# Substitutions in a minibinder against ComA

The target was competence protein ComA from Haemophilus sputorum, possibly a single domain of it.

Target sequence: MSLFPRLNTSKSIKKQQIGLSEDDSRYCLVHLQAEMPTVLWQEKPYSAELLCQQAVGNLKNFTIIRPIPHHYIWRKSLFLAKQANQDIIYRQIIQVLKQELPIALEEIYFDYLIEPITESDSVRIVIYALRKNFAQPLMLNTSTILDCELHCAQRALHFLYPESTENQYHFRGKTVQFKAHEPIFSDISQGLGVNNDPLYLTALGAALWS

Starting binder sequence: RSFFERFFEESGMSEDEFKKLLWRIYRFLFRRKRRTDDEELKAAAGALMSEIFDVLHDRGLLWQDPNEGDDDD

Backbone model:
């Protein structure tokens, strides 16, 4: 969920981007180059900024994509008429955020997805919101993108297992199902990714962000 | 330490039960806040929602599955 800036109006034709995941004790950095990914591991309290500099030298024009633990993300679905234009949709999203969150709008980052519903007069809008005071310390440069860890994991597994038709993925001891682009947890531990380190998966998926 | 966190520690409920309880209270307060003309009640509901939101955030309980908690109306 990069809820705010794709604001780099300076074009970057070559995608110079890195994925940076973390937990309480470690970082995993993935830098996808033309031929081979580079993977770096580092233990805390090592600086995330220093790790990124070690990988790419100068952060200034790199896009850093960081997976956000899903449990810090507020999520809400809406259903709107299919003919609603973007301005109407945006105003409805703002109304929902103002009504349902006890936080001033200027204190959150948000983003949304529009999903058509097959053979329906409605579209589904999925809203994601994140507190700015949580998000801002994670911004290492003006091009930093924060993305949901579950979508990062899914993207990595599609990359690692491109011939699979599974819509179920193993992540952190649980099965995640994607129905209409929304993750749903299951207690049954099965699916792709059973043996992958979740920090590697999310860093790889972040590096693959587009 | 908030009232809700003390309640959780004293109650013996699981964290999953606590998450479900907090979200039920949060949604109830939201509906009351929307439907009342009483400004004192609005302010009280908003303050409680803010406290619950902070607890949910800090304990990593903010994420809900799709359609969980939608109004039945």
């Amino acid at each position: 969920m990069s809820l705010f800036p794709r604001l780099n109006t300076s074009k970057s034709i070559k995608k110079q981007q890195i994925g940076l995941s973390e937990d309480d004790s470690r970082y995993c950095l993935v830098h996808l180059q033309a031929e081979m990914p580079t993977v770096l591991w580092q233990e805390k309290p090592y600086s995330a900024e220093l790790l990124c500099q070690q990988a790419v030298g100068n952060l200034k024009n790199f896009t850093i994509i960081r997976p956000i633990p899903h449990h810090y993300i507020w999520r809400k679905s809406l259903f709107l008429a299919k003919q609603a234009n973007q301005d109407i949709i945006y105003r409805q999203i703002i109304q929902v955020l103002k009504q349902e969150l006890p936080i001033a709008l200027e204190e959150i980052y948000f983003d949304y997805l529009i999903e058509p519903i097959t053979e329906s007069d409605s579209v589904r809008i999925v809203i994601y919101a994140l507190r700015k005071n949580f998000a801002q310390p994670l911004m290492l440069n003006t091009s930093t993108i924060l993305d949901c860890e579950l979508h990062c994991a899914q993207r990595a597994l599609h990359f690692l297992y491109p011939e699979s038709t599974e819509n179920q993925y193993h992540f952190r001891g649980k099965t995640v199902q994607f129905k209409a682009h929304e993750p749903i947890f299951s207690d049954i531990s099965q699916g792709l990714g059973v043996n992958n380190d979740p920090l590697y998966l999310t860093a790889l998926g972040a590096a693959l962000w587009s | 330490r908030s009232f809700f966190e003390r309640f959780f520690e004293e109650s013996g409920m699981s964290e999953d039960e606590f998450k479900k309880l907090l979200w039920r209270i949060y949604r109830f307060l939201f509906r009351r806040k929307r439907r009342t003309d009483d400004e004192e009640l609005k302010a009280a509901a908003g303050a409680l929602m803010s406290e619950i939101f902070d607890v949910l955030h800090d304990r990593g309980l903010l994420w809900q599955d799709p359609n969980e908690g939608d109004d039945d109306d």

Every structure and binding outcome described here was predicted computationally, and none was measured.

1. H57W+W63F was flagged for a large predicted loss of affinity relative to the starting design. The binder's His57, in helix 3, had rested against the target's Arg131 and Phe134. Its Trp63, in the following loop, had lain among the target's His70, Ile73, Arg75, Tyr128, Cys148, Leu150 and Pro183. The mutant could not be placed reliably on the target. Phenylalanine may have covered too little of that broad site, or tryptophan may have crowded position 57.

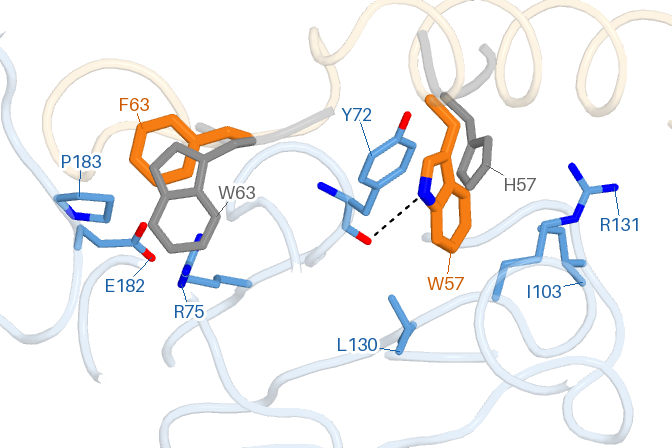
W63F and H57W near the target's Tyr72, Arg75, Ile103 and Arg131, with old side chains in gray, new ones in orange and target residues in blue. Each close-up shows one of several predicted models, with close polar atoms joined by dashes; the discussion ignores those that don't recur across predictions.

2. Y26E+L62Y was predicted to be strongly unfavorable for binding. In helix 2, the binder's Tyr26 had hydrogen-bonded to the backbone of the target's Glu100 and leaned on Pro102. In the loop, the binder's Leu62 had made a backbone-to-backbone hydrogen bond with the target's His71 and nestled against Tyr72, Ile73 and Trp74. No dependable complex emerged. Glutamate ordinarily cannot donate a hydrogen bond as tyrosine does, and a rigid ring may not fit where leucine did.

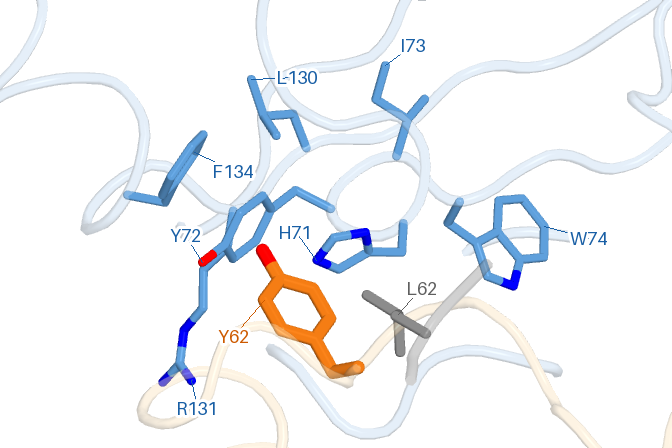
L62Y beside the target's His71, Tyr72, Ile73 and Trp74.

3. The D54W+L62W mutant was modelled as a far worse binder than the starting design. The binder's Asp54, in helix 3, had formed a salt bridge with the target's Arg131, which an uncharged tryptophan cannot do. The other substitution put a still larger ring in place of the binder's Leu62. The mutant's position on the target was uncertain, so neither the missing charge nor the added bulk could be singled out.

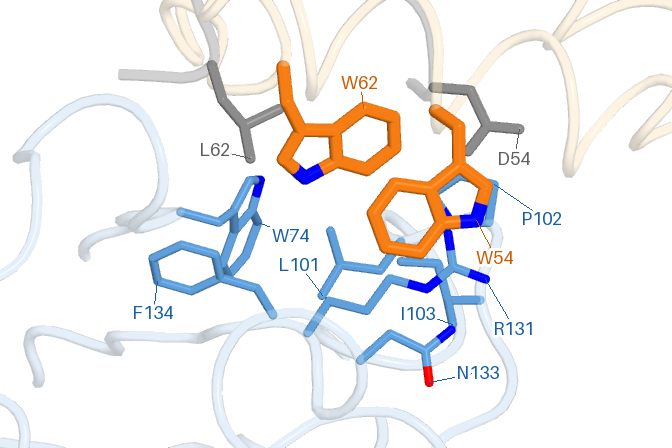
L62W and D54W with the target's Trp74, Pro102, Arg131 and Phe134.

4. Set against the starting design, L62Y+Q64E was far inferior in predicted binding. The binder's loop residue Gln64 had hydrogen-bonded to the target's Arg75 through its own backbone. Glutamate retains those backbone atoms and might even be attracted to arginine, yet no convincing complex formed. L62Y had now fared badly with two different partners, which cast suspicion on the tyrosine without isolating it.

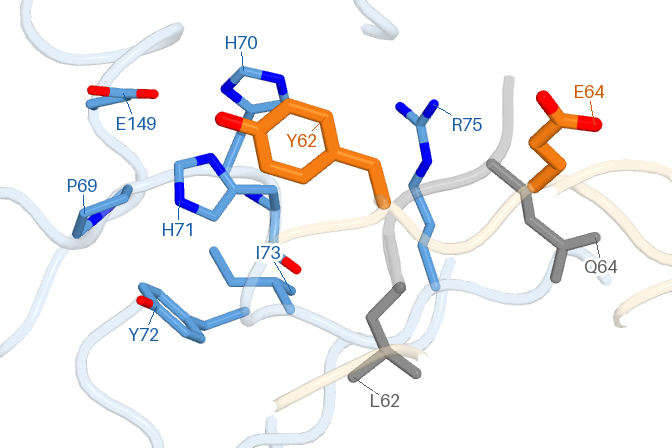
L62Y and Q64E, laid onto the earlier design's pose, near the target's His71, Tyr72, Ile73 and Arg75.

5. For the binder carrying F53W+W63G, predicted association was heavily disfavored relative to the starting design. The binder's Phe53, in helix 3, had sat against the target's Leu101, Pro102, Ile103 and Arg131, a largely nonpolar patch well suited to a phenyl ring. This mutant enlarged that ring and removed the binder's Trp63 side chain altogether. It had no trustworthy placement, plausibly because two major hydrophobic contacts were disturbed at once.

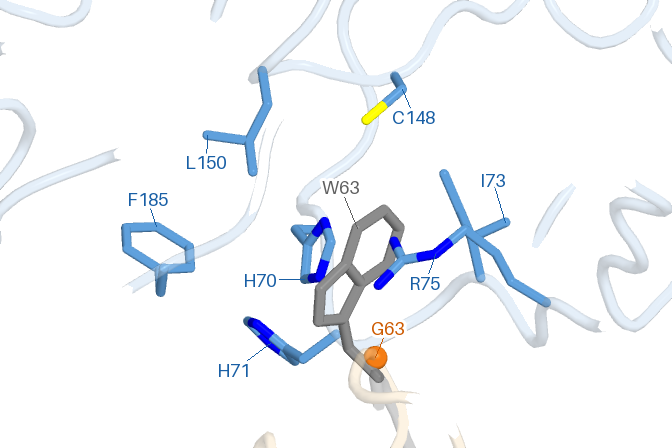
W63G with the target's His70, Ile73, Arg75, Cys148 and Leu150.

6. The predicted effect of F53L+Q64Y on binding was strongly negative. Leucine kept binder position 53 hydrophobic but offered less surface to the target's Leu101, Pro102 and Ile103. Tyrosine added bulk at binder position 64, where the contact with the target's Arg75 had come from the backbone. The binding arrangement was unresolved, and either change could have been responsible.

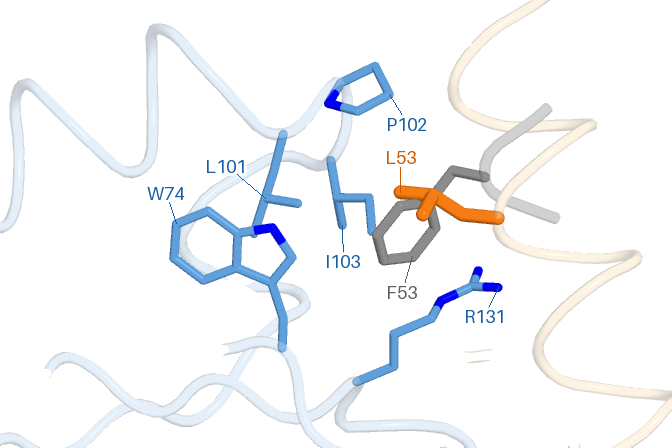
F53L facing the target's Leu101, Pro102, Ile103 and Arg131.

7. H57W+Q64P raised a flag for a large predicted drop in affinity. Tryptophan again replaced the binder's His57 beside the target's Arg131 and Phe134. Proline at binder position 64 restricted the backbone and removed its amide hydrogen, which could have upset the loop's bond to the target's Arg75. With no credible complex to inspect, this remained conjecture, and the starting design was still the best design so far.

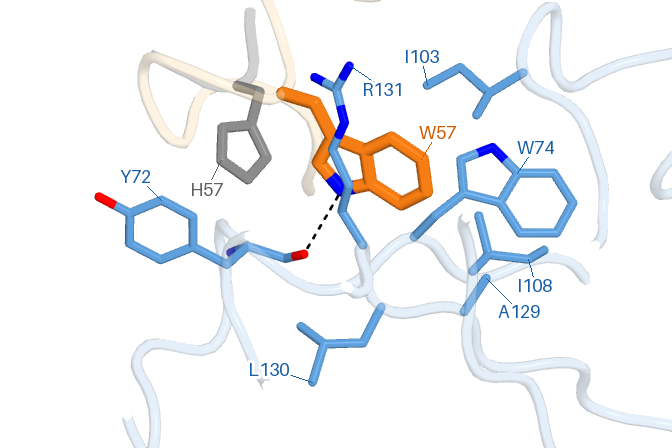
H57W among the target's Tyr72, Trp74, Ile103 and Arg131.

8. F8Y+F30I was predicted to be favorable for binding. Binder position 8, in helix 1, made no consistent target contact with either side chain. In helix 2, the binder's Phe30 had lain against the target's Gln99 and Glu100, whereas Ile30 met only Glu100. A compact nonpolar group apparently sufficed there, but the contacts did not explain the gain or show which substitution produced it. Both were carried forward in the new best design so far.

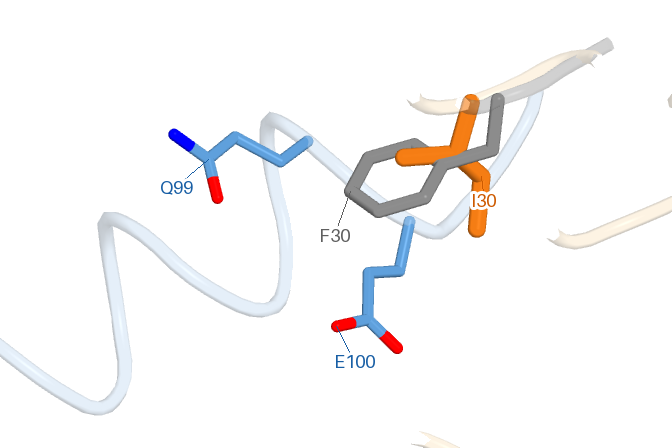
F30I next to the target's Gln99 and Glu100.

9. L62W+Q64M was expected to bind the target far less well than the best design so far. The binder's Leu62 had still been seated against the target's Tyr72, Ile73 and Trp74, and the backbone of its Gln64 had still bonded to Arg75. The mutant found no clear place on the target. This second setback involving L62W was consistent with a site that suits leucine's shape better than a large ring.

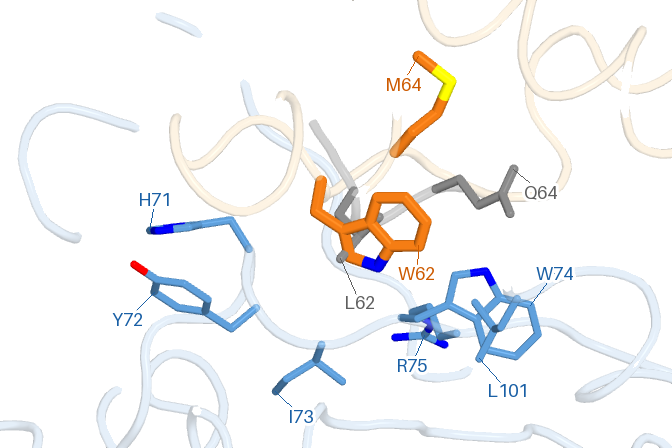
L62W and Q64M near the target's Tyr72, Ile73, Trp74 and Arg75.

10. When R34M+L62K was compared with the best design so far, its predicted binding was much weaker. The binder's Arg34, in helix 2, had only grazed the target's Gln99. Lysine at binder position 62 exchanged a branched, nonpolar side chain for a charged one where leucine had met the target's Tyr72, Ile73 and Trp74. No reliable complex resulted. L62K seemed the likelier cause, since it disturbed the more substantial contact.

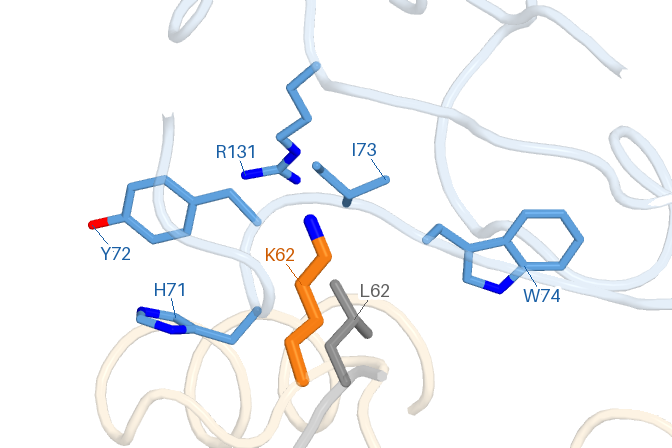
L62K beside the target's Tyr72, Ile73, Trp74 and Arg131.

11. With Y26K+M49V, computed association was strongly disfavored relative to the best design so far. The binder's Tyr26 had supplied the hydrogen bond to the target's Glu100 backbone, while its Met49, in helix 3, had lightly brushed Gln99, Glu100 and Pro102. The mutant could not be positioned with confidence. Losses with both charges at position 26 suggested that tyrosine's ring and hydroxyl mattered, although valine, a poor helix former, may also have hurt.

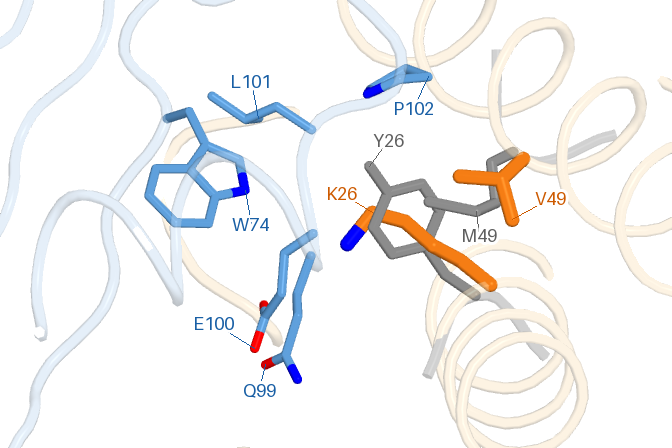
Y26K and M49V with the target's Gln99, Glu100, Leu101 and Pro102.

12. R32E+L61M had a positive effect on predicted binding. Binder position 32, in helix 2, had no lasting target contact before or after its charge was reversed. In the loop, the binder's Leu61 had also lacked one, while the more flexible Met61 just reached the target's His71. Meanwhile, the binder's Leu62 lost its contact with the target's Ile73. These small changes did not account for the improvement. Both substitutions joined the best design so far.

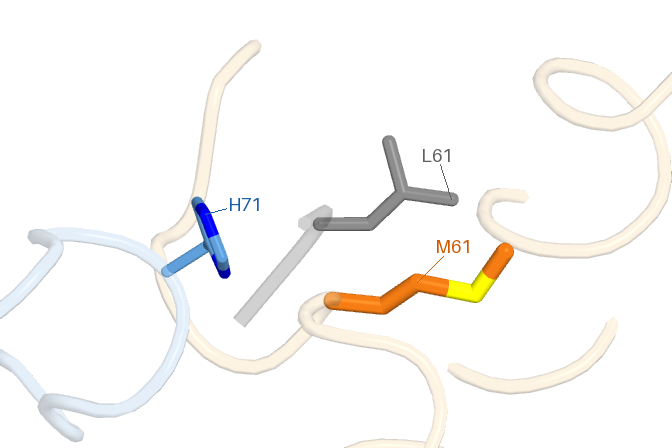
L61M near the target's His71.

13. G46L+Q64D was flagged for a possible gain in predicted affinity. In helix 3, the binder's Gly46 had scarcely met the target's Pro102, whereas Leu46 packed against it. Leucine offers nonpolar surface to a proline ring and also favors helices more than glycine does. The binder's Asp64 only skimmed the target's Arg75, losing the backbone hydrogen bond that Gln64 had made. However, the binder's Trp63 gained a backbone bond to Arg75, and its Leu62 gained packing against the target's Trp74. Either substitution could have helped, and both were kept in the best design so far.

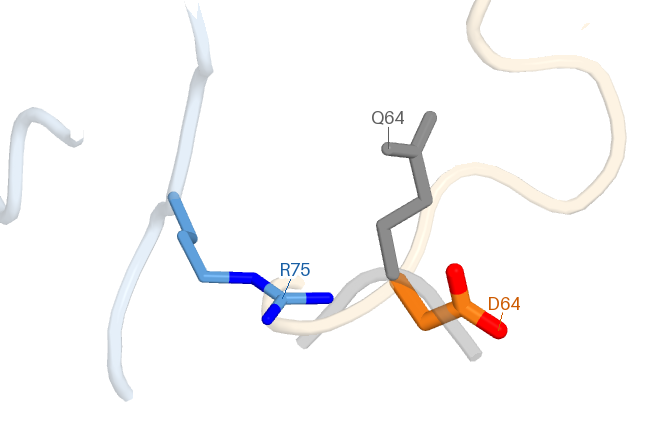
Q64D beside the target's Arg75.

14. K33Y+E68V was computed to be highly unfavorable for binding compared with the best design so far. The binder's Lys33, in helix 2, had hydrogen-bonded to the backbone of the target's Gln99, and its loop residue Glu68 had been in marginal contact with Ser77. Neither replacement kept a consistent target contact. Lysine's long, flexible chain is well suited to reaching a backbone carbonyl, so losing that bond was the more plausible explanation.

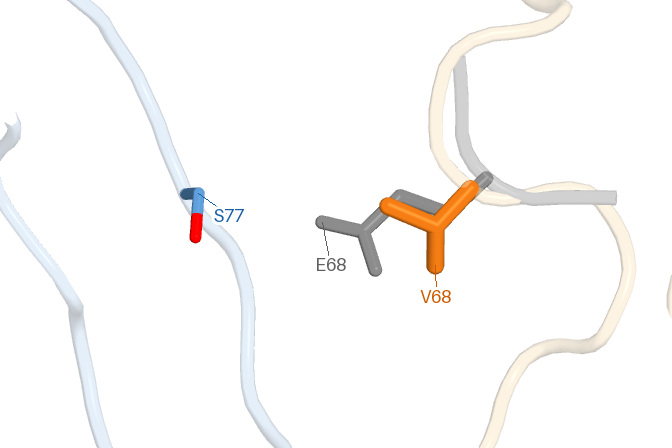
E68V near the target's Ser77.

15. M61H+W63D was predicted to be a much poorer binder than the best design so far. His61 in the binder grazed the target's His71, as Met61 had. The binder's Trp63 had packed against the target's His70, Ile73, Arg75, Tyr128, Cys148 and Leu150, with backbone hydrogen bonds to Ile73 and Arg75. Asp63 instead hydrogen-bonded to the target's His70 and lay against only His70 and His71. Together with the phenylalanine and glycine mutants, this suggested that the site needs the full tryptophan ring system.

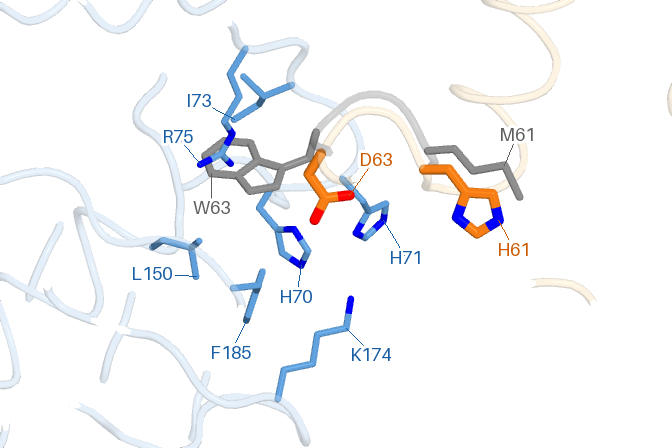
W63D and M61H with the target's His70, His71, Ile73, Arg75 and Leu150.

16. Set beside the best design so far, K33E+F53T showed far inferior predicted binding. The binder's Glu33 made no regular target contact, forfeiting lysine's bond to the target's Gln99 backbone. Its Thr53 only brushed the target's Ile103 and Arg131, where Phe53 had packed against both, along with Leu101 and Pro102. The binder adopted a different pose, perhaps because a small polar side chain could not hold helix 3 on that patch, though the lost lysine may have contributed.

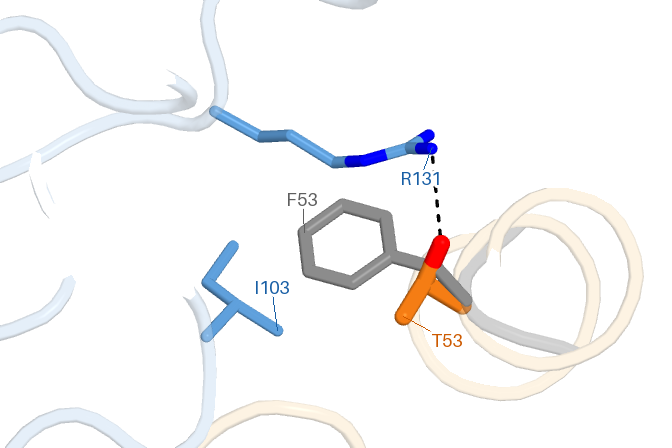
F53T near the target's Ile103 and Arg131, with the old binder laid onto the new pose.

17. For the binder carrying F53Y+L62Y, modelled association was much less favorable than for the best design so far. Its Tyr53 kept contact with the target's Leu101, Pro102 and Ile103 but lost Arg131. Its Leu62 had bonded to the target's His71 backbone and packed against Tyr72 and Trp74, whereas Tyr62 merely skimmed His71, Lys174 and Phe185. The pose shifted, and the binder's Trp63 picked up the target's Trp74 while losing His70 and Ile73, backbone bond included. A poor fit at position 62 may thus have unseated its neighbor.

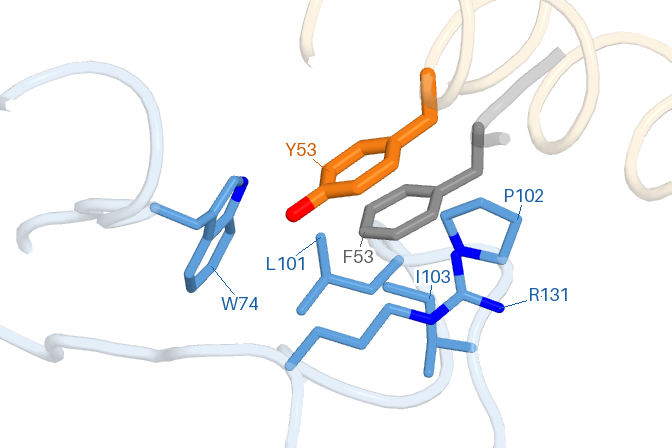
F53Y with the target's Leu101, Pro102, Ile103 and Arg131.

18. The effect of I30R+S50A on predicted binding was strongly negative relative to the best design so far. The binder's Arg30 kept isoleucine's packing against the target's Glu100 and added a salt bridge to it, but came close to the positively charged Lys76. In helix 3, the binder's Ala50 met the target's Pro102 as Ser50 had. Elsewhere, the binder's Tyr26 gained contact with the target's Pro102, and its Trp63 gained His71 but lost the backbone bond to Arg75. Charge repulsion and that lost bond may have outweighed the new salt bridge.

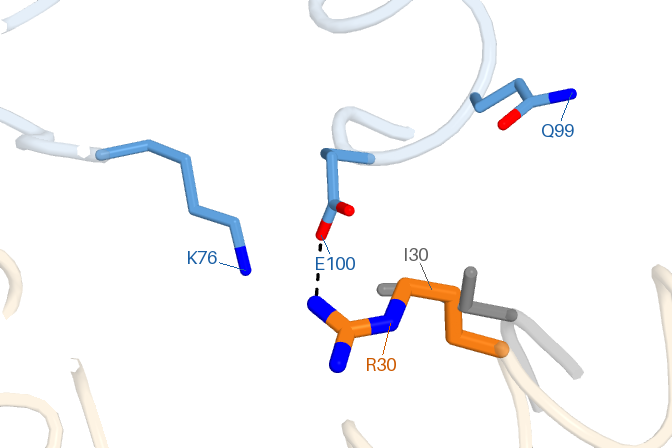
I30R among the target's Lys76, Gln99 and Glu100.

The best design overall was mutant 13, carrying F8Y+F30I+R32E+G46L+L61M+Q64D. It was predicted to bind far better than the starting design, and its interface was modelled with confidence.

Final binder sequence: RSFFERFYEESGMSEDEFKKLLWRIYRFLIREKRRTDDEELKAAALALMSEIFDVLHDRGMLWDDPNEGDDDD

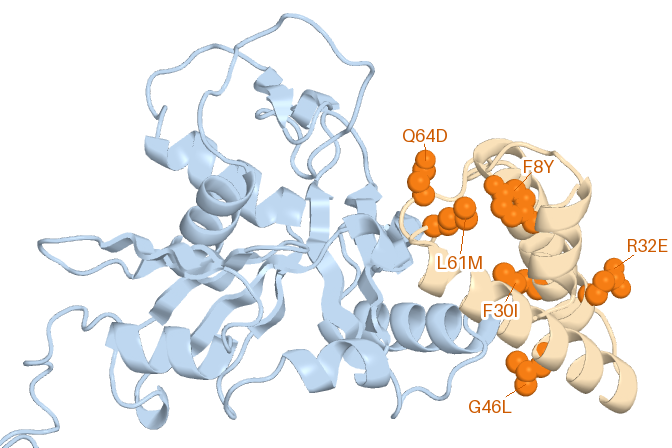
The whole final complex, with the target in pale blue, the binder in pale orange and side chains that differ from the start as orange spheres.

Because substitutions came in pairs, preferences at single positions remain inferences. The predictions favor three hydrophobic anchors on the binder: Trp63 in the site around the target's Ile73, Tyr128 and Leu150; Leu62 against the target's Tyr72 and Trp74; and Phe53 on the target's Leu101, Pro102 and Ile103. Every mutant that replaced one of these fared far worse, even with a similar side chain. The binder's loop also paired its backbone with the target's His71, Ile73 and Arg75.

Around these anchors, the predictions favor keeping the binder's hydrogen-bond donors Tyr26 and Lys33 for the target's Glu100 and Gln99 backbone, and its acidic Asp54 and compact His57 beside the target's Arg131. They favor nonpolar side chains at binder positions 30 and 46, with Leu46 joining Met49 and Ser50 against the target's Pro102. They argue against rings or lysine at binder position 62, smaller residues at 63, charges at 26, and arginine at 30, where a salt bridge came with a like-charged neighbor.